# Side-chain replacements in a minibinder against thioredoxin

The target is thioredoxin from Bacteroidota.

Target sequence: MVEDHEKILTLTDKNFQQQTRNKIVLIDFWASWCAPCRMMAPVLNDVAKELNGNSLVGKVNIEQYQSLAQRFGVRSIPTLILLKNGIEVNRFVGVKSKDFLLQQIGKV

Starting binder: QKYKDLKKFKKDLDAMMKDAKPDLDPKNAKKFKKEAEKLYKKFKKGKISVKEFNKEFNKLAEKYGFHNMSLYVPLQ

Backbone model:
């Protein structure tokens, strides 16, 4: 099991608003039983290593925080949601490459 | 929203299949949907937990080549 990079935010009901305001955050919605979600872990670590400044990677465990999954209408996982200042600007369903994600983050 | 309605489960399943594997052979698509519905009915009858359903559903999906995503059945 690949350990998350130190820059990756663990997002919860309590910290979500604070951690996503005034920032660009790519959020990975995941669960422990989800095999393709595990494929995203090393990809997101690589993305996090290349991000600087106002752009961050966060993770929401949908097993623990169903209310966040419901708020964003997440029906399948992995789902990656790109927020700018707490507002959804894009979403990507399924496994995505590092280069694709970096390119999408760069457009905002 | 809970997956108490088979109709809603089928709709979400169709959406997942279109997103993950739009070119799946219709014969295999029909088989996968039939097996997934059987599994959902076990969950609805209380024979398996939502955690067991999600685990078994994802095994079934992998058998049919759905490696890109997993359908999420909301927890209680």
């Amino acid at each position: 099991m690949v350990e998350d990079h130190e820059k990756i935010l663990t997002l919860t009901d309590k910290n979500f608003q604070q951690q996503t305001r005034n920032k660009i955050v790519l959020i990975d919605f995941w669960a422990s039983w989800c095999a393709p979600c595990r494929m995203m872990a090393p990809v997101l670590n690589d993305v996090a290593k290349e991000l600087n400044g106002n752009s961050l990677v966060g993770k929401v465990n949908i097993e623990q925080y169903q209310s966040l999954a419901q708020r964003f209408g997440v029906r399948s996982i992995p789902t990656l949601i790109l927020l700018k200042n707490g507002i959804e600007v894009n979403r990507f369903v399924g496994v995505k490459s590092k280069d694709f994600l970096l390119q999408q983050i760069g457009k905002v | 929203q809970k997956y108490k309605d088979l109709k809603k489960f089928k709709k979400d399943l169709d959406a997942m299949m279109k997103d993950a594997k739009p070119d799946l052979d219709p014969k295999n698509a029909k088989k996968f949907k039939k097996e997934a519905e059987k599994l959902y009915k076990k969950f609805k009858k209380g024979k398996i937990s939502v955690k067991e359903f999600n685990k078994e559903f994802n095994k079934l999906a992998e058998k049919y080549g759905f490696h890109n995503m997993s359908l999420y059945v909301p927890l209680q």

All structures and binding outcomes here were computed, not measured.

## Round 1: Leu71Ile + Tyr72Phe

Under Leu71Ile + Tyr72Phe, interaction with the target was predicted to be disfavoured. In the starting design, the first baseline, binder Tyr72 lay against target Ile62, Ala69 and Arg75, with a backbone hydrogen bond to Arg75, while binder Leu71 only grazed the surface. The variant had no reliable placement, leaving the cause open.

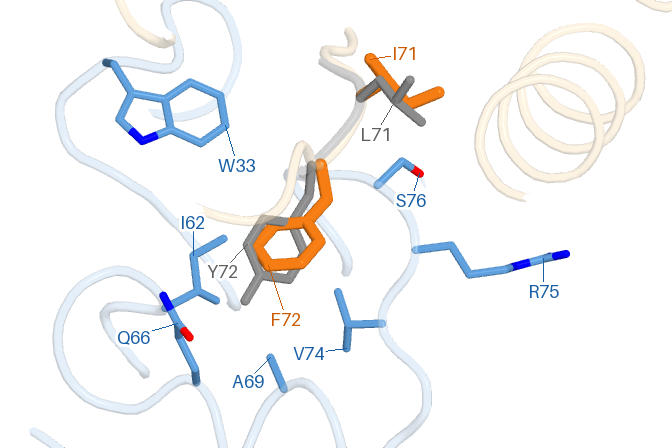
Tyr72Phe and Leu71Ile near target Trp33, Ile62 and Arg75, with old side chains gray, new ones orange and target residues blue. Only one of the repeated predictions is pictured each time, with dashes for its possible hydrogen bonds; some don't hold up in repeat predictions, and the text doesn't count them.

## Round 2: Tyr72Phe + Pro74Thr

The binder bearing Tyr72Phe + Pro74Thr was predicted to stick far worse than the baseline, and could not be docked with confidence. Binder Pro74 had made no lasting target contact. Its ring may have helped shape the loop, but that effect was not isolated.

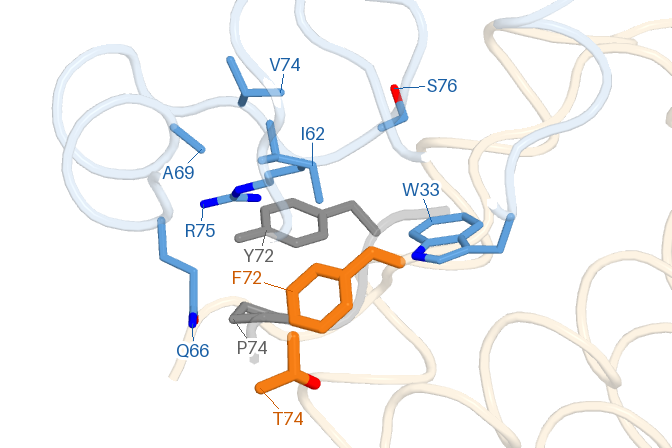
Tyr72Phe and Pro74Thr laid onto the earlier design's pose, near target Ile62, Gln66 and Arg75.

## Round 3: Tyr72Phe

Once Tyr72Phe was made alone, the predicted interaction was undermined and the binding geometry became uncertain. Removing just the hydroxyl was therefore unhelpful in the starting loop. The contacts did not explain why, since the hydrogen bond to target Arg75 had come from the backbone.

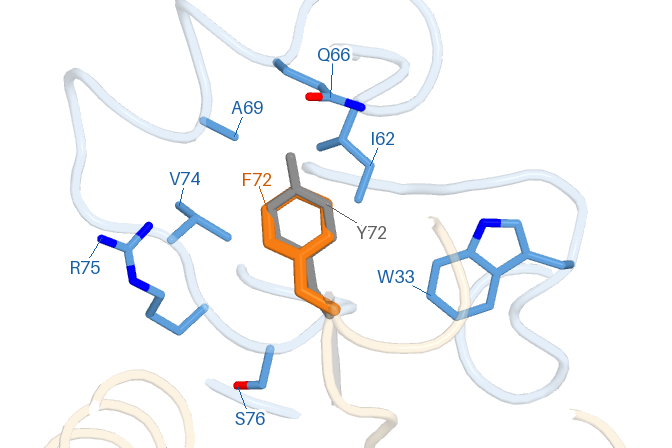
Tyr72Phe beside target Ile62, Ala69 and Arg75.

## Round 4: Leu71His + Leu75Asp

Leu71His + Leu75Asp came out unfavourable for predicted binding, with no dependable model of the complex. Binder Leu71 had brushed target Trp33, Arg75 and Ser76, and binder Leu75 had rested on target Gln66. Both leucines became polar at once, so neither replacement could take the blame alone.

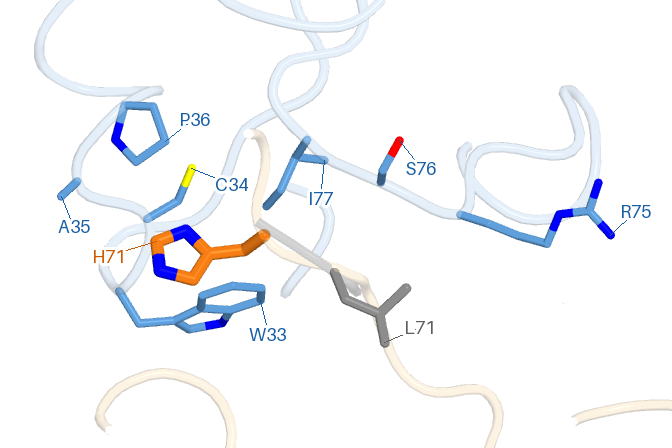
Leu71His near target Trp33, Arg75 and Ser76.

## Round 5: Tyr72Phe + Pro74Asn + Leu75Ala

The computed verdict on Tyr72Phe + Pro74Asn + Leu75Ala was beneficial, and it became the baseline. Binder Phe72 kept the backbone bond to target Arg75 and nestled among target Trp33, Ile62, Val74, Arg75, Ser76 and Ile77, a largely nonpolar site suited to a plain aromatic ring. Binder Asn74 reached target Gln70, Ala75 formed a backbone hydrogen bond to target Gln66, and Leu71 settled against target Ser76.

Since Tyr72Phe alone had lost ground, its neighbours evidently mattered. Perhaps they let the loop seat the ring differently.

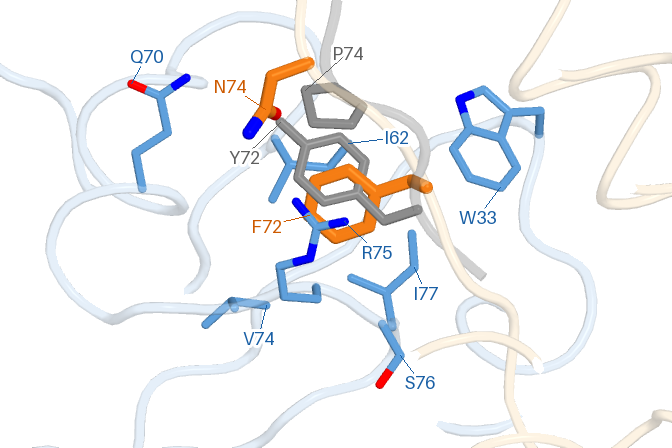
Tyr72Phe and Pro74Asn with target Trp33, Ile62, Gln70 and Ile77.

## Round 6: Asn54Ser + His67Ile

Modelling Asn54Ser + His67Ile suggested that it severely impaired binding, and no convincing pose emerged. Binder Asn54, in helix 3, had leaned on target Trp33, while loop residue His67 only skimmed target Pro36 and Met39. The shorter serine may have lost the tryptophan contact, or the branched isoleucine may have strained the loop.

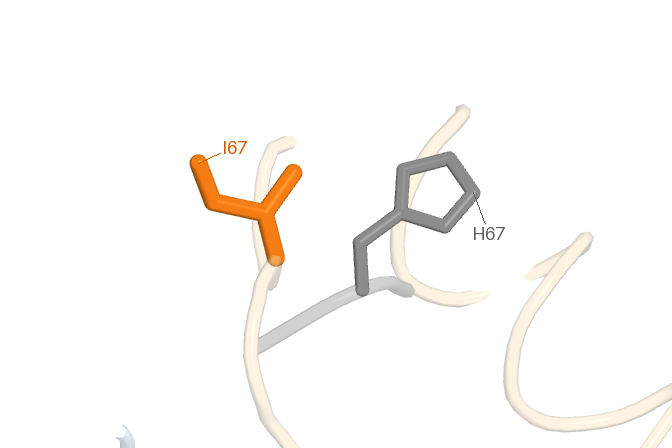
His67Ile, with no target residue close enough to be drawn.

## Round 7: Asp12Phe + Ser70Asn

With Asp12Phe + Ser70Asn, the interaction was predicted to be strongly disfavoured. Binder Asp12, in helix 1, had formed a salt bridge with target Arg75, and binder Ser70 had a backbone bond to target Ile77. Phenylalanine cannot supply that charge pairing, a plausible cost, though the variant could not be positioned well enough to check either site.

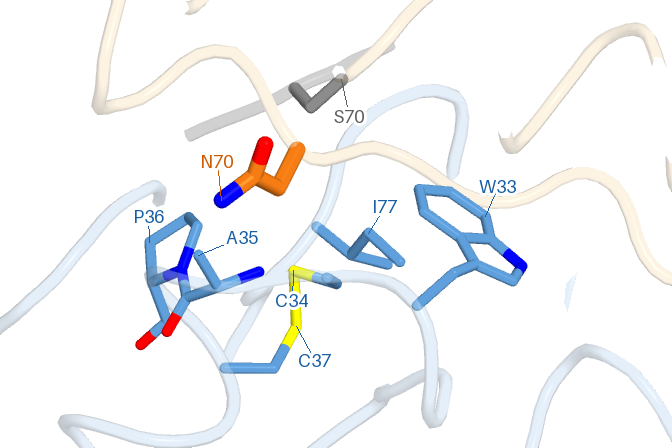
Ser70Asn laid onto the earlier design's pose, near target Trp33, Cys34 and Ile77.

## Round 8: Ser70Tyr + Phe72Thr

The binder carrying Ser70Tyr + Phe72Thr was expected to hold the target much less well than the baseline, and its placement was unresolved. Threonine probably could not fill the space binder Phe72 had occupied between target Trp33, Ile62 and Ile77. A bulky tyrosine may also have crowded the backbone pairing with target Ile77.

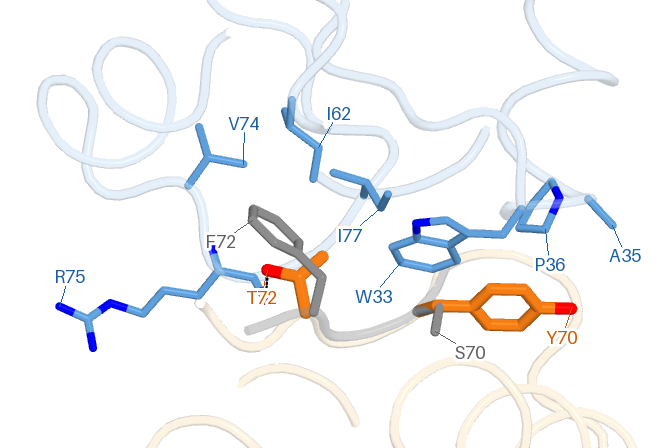
Phe72Thr and Ser70Tyr near target Trp33, Ile62 and Ile77.

## Round 9: Leu71Ala

Leu71Ala weakened the predicted interaction. Binder Leu71 had lain on target Ser76, whereas Ala71 touched target Trp33 and bonded to the Ile77 backbone as the whole pose shifted. Binder Val73 gained contacts with target Ile62 and Arg75, but binder Asn58 lost its hold on target Trp33, and binder Asn68 traded target Gly94 for Met39. The larger side chain apparently helped keep the loop in register.

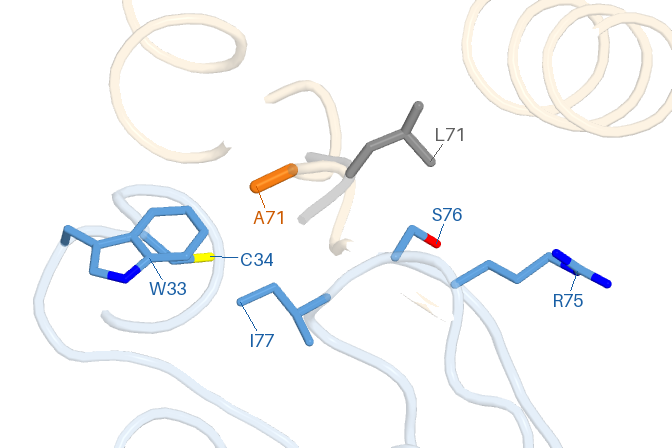
Leu71Ala beside target Trp33, Ser76 and Ile77.

## Round 10: Glu62Leu

The predicted effect of Glu62Leu was favourable, and it was carried forward. In helix 3, binder Glu62 had hardly reached target Ala35, but Leu62 packed against it. This single replacement suggested that the alanine's methyl group preferred a hydrocarbon neighbour to a carboxylate, which is costly to strip of water.

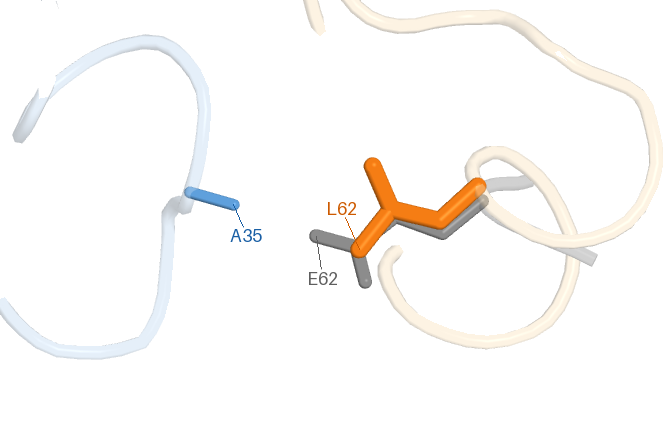
Glu62Leu next to target Ala35.

## Round 11: Ser70Val + Ala75Glu

Ser70Val + Ala75Glu was computed to be about neutral, so the baseline stayed. Binder Val70 kept the serine's backbone bond to target Ile77, and Glu75, like the alanine in this baseline, only brushed target Gln66. Binder Leu71 lost its packing on target Ser76. Both side chains seemed tolerated without adding anything.

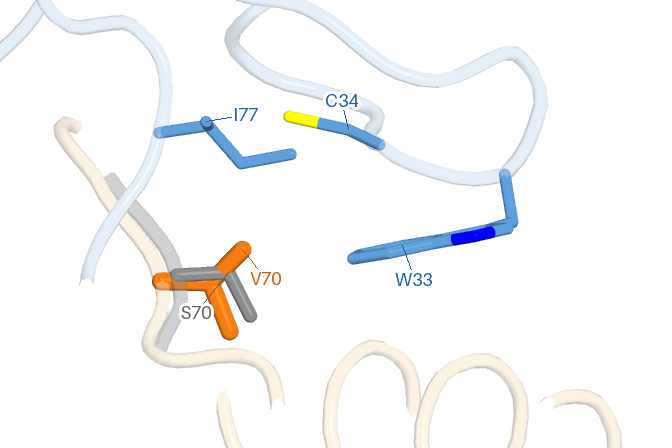
Ser70Val near target Trp33, Cys34 and Ile77.

## Round 12: Met69Gln + Asn74Thr

In the model, Met69Gln + Asn74Thr enhanced binding, and the pair joined the baseline. Binder Met69 had covered target Val93 and Gly94, whereas Gln69 hydrogen-bonded to target Ser76. Binder Asn74 had by now been only loosely touching target Gln66 and Gln70; Thr74 packed on the first and hydrogen-bonded to the second.

Matching polar groups to polar partners plausibly outweighed the lost packing, including that of binder Asn68 on target Val95. The credit could not be divided.

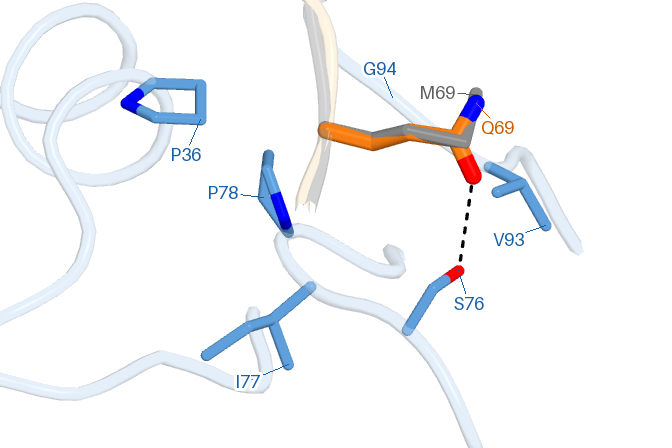
Met69Gln among target Ser76, Val93 and Gly94.

## Round 13: Asn58Ala + Leu71Ile

Under Asn58Ala + Leu71Ile, the interaction was predicted to be favoured, and both were kept. Binder Ala58 still packed on target Trp33 but lacked the asparagine's hydrogen bond to that residue's backbone. Binder Ile71 lay on target Ser76 as leucine had. These contacts did not explain the gain, although alanine's preference for helices may have steadied helix 3.

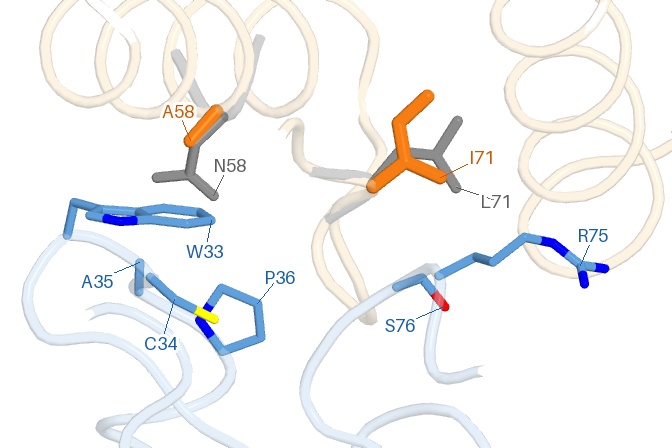
Asn58Ala and Leu71Ile near target Trp33 and Ser76.

## Round 14: Ala58Ile + His67Gln

The binder with Ala58Ile + His67Gln was predicted to bind far worse than the baseline, without a trustworthy pose. Isoleucine may have been too bulky where binder Ala58 met target Trp33. Binder His67 had only fringed target Pro36, Met39 and Val95, yet both variants replacing it fared badly, so a structural role was possible but unproven.

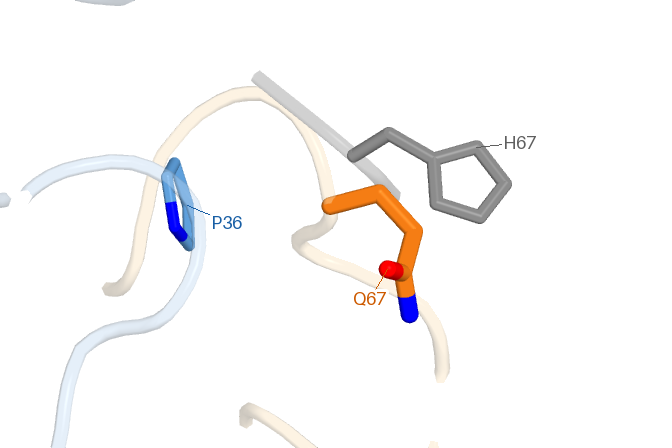
His67Gln near target Pro36.

## Round 15: Ser70Val + Ala75Glu

Once Ser70Val + Ala75Glu was made on this baseline, the predicted interaction was strengthened, and the pair was adopted. Binder Val70 kept the backbone bond to target Ile77 and now packed on target Cys34, a suitable neighbour for a small nonpolar group. Binder Glu75 preserved alanine's backbone bond to target Gln66, and binder Gln69 gained contact with target Val93.

The same pair had been neutral in round 11. The intervening replacements may have positioned the loop so that valine could reach the cysteine.

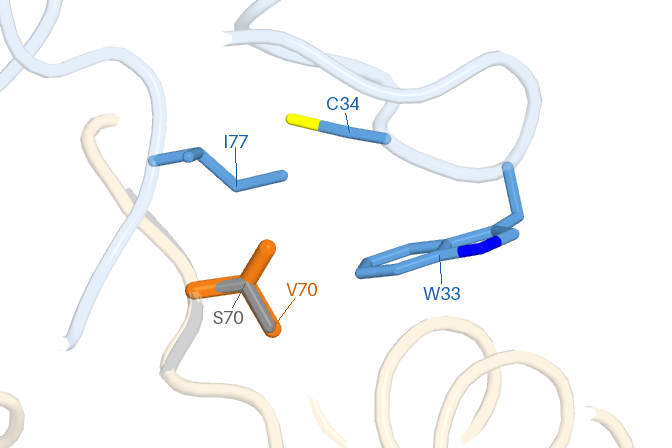
Ser70Val with target Trp33, Cys34 and Ile77.

## Round 16: Gln69Glu + Ile71Pro + Glu75Phe

Gln69Glu + Ile71Pro + Glu75Phe proved highly unfavourable for predicted binding. Binder Glu69 stayed on target Val93 but lost the hydrogen bond to target Ser76, perhaps because glutamate lacks glutamine's amide donor. Binder Pro71, like Ile71 in this baseline, scarcely met target Arg75 and Ser76, but may have constrained the loop.

Binder Asn68 also lost its packing on target Gly94 and a hydrogen bond to the Val95 backbone. Binder Phe75 made backbone bonds to target Gln70 as well as Gln66, which evidently did not compensate.

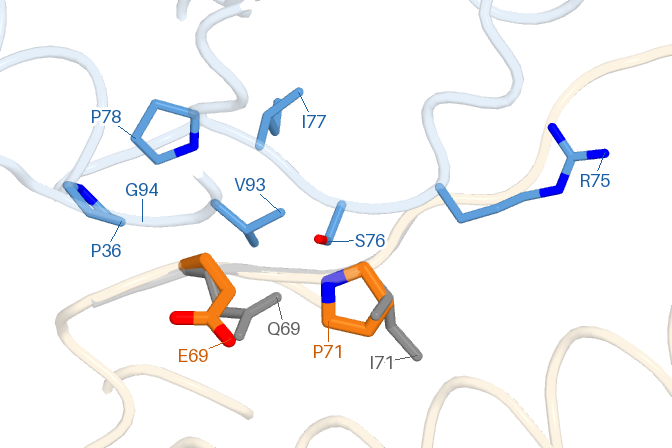
Gln69Glu and Ile71Pro near target Arg75, Ser76 and Val93.

## Round 17: Val50Tyr + Asn54Met + Glu75Leu

The computed verdict on Val50Tyr + Asn54Met + Glu75Leu was strongly detrimental, and the complex could not be modelled reliably. Binder Val50 had been at the edge of target Gln66, Asn54 against target Trp33, and Glu75 backbone-bonded to target Gln66. Larger side chains on helix 3 may have crowded the interface, but no replacement was isolated.

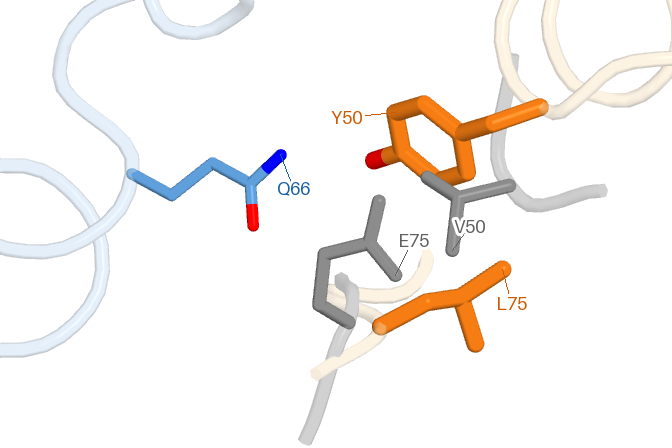
Glu75Leu and Val50Tyr near target Gln66.

## The final design and what the target wants

The best design was the baseline from round 15, predicted to bind far better than the start and with a confidently modelled interface. Relative to the start, it carried Asn58Ala + Glu62Leu + Met69Gln + Ser70Val + Leu71Ile + Tyr72Phe + Pro74Thr + Leu75Glu.

Final binder: QKYKDLKKFKKDLDAMMKDAKPDLDPKNAKKFKKEAEKLYKKFKKGKISVKEFNKEFAKLALKYGFHNQVIFVTEQ

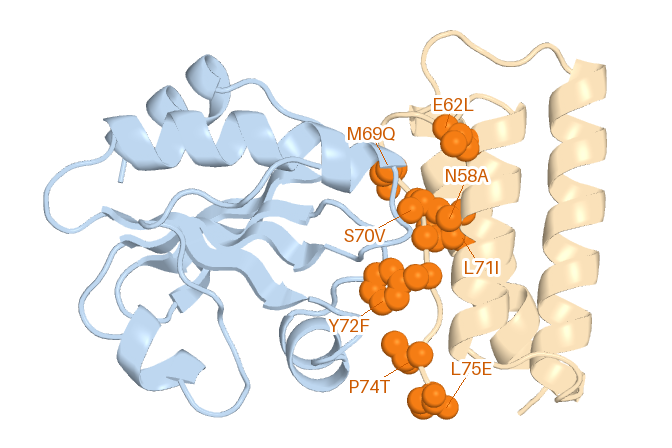
The final complex, with the target pale blue, the binder pale orange and side chains that differ from the start as orange spheres.

The predictions favoured a binder loop whose backbone paired with the target's, joining binder Asn68, Val70 and Phe72 to target Val95, Ile77 and Arg75, respectively. Phe72 was the central anchor, among target Trp33, Ile62, Val74 and Ile77, but was favoured only alongside replacements at binder positions 74 and 75. Around it, the preferred binder had a small nonpolar side chain at 70 for target Cys34, leucine or isoleucine at 71, and neutral hydrogen-bonding groups at 69 and 74 for target Ser76 and Gln70. Position 75 met target Gln66 through its backbone and accepted alanine or glutamate.

On the binder's helices, the models favoured leucine at 62 against target Ala35, compact Asn54 and Ala58 against target Trp33, and retaining Asp12 opposite target Arg75.

The clearest thing to avoid was trimming binder position 71 to alanine. Predicted binding also fell sharply in variants that removed the ring at 72 or the charge at 12, added bulk at 58, put tyrosine or asparagine at 70, introduced Glu69 with Pro71, or replaced Asn54 or His67. Each of those came with other replacements, so they remained cautions about combinations.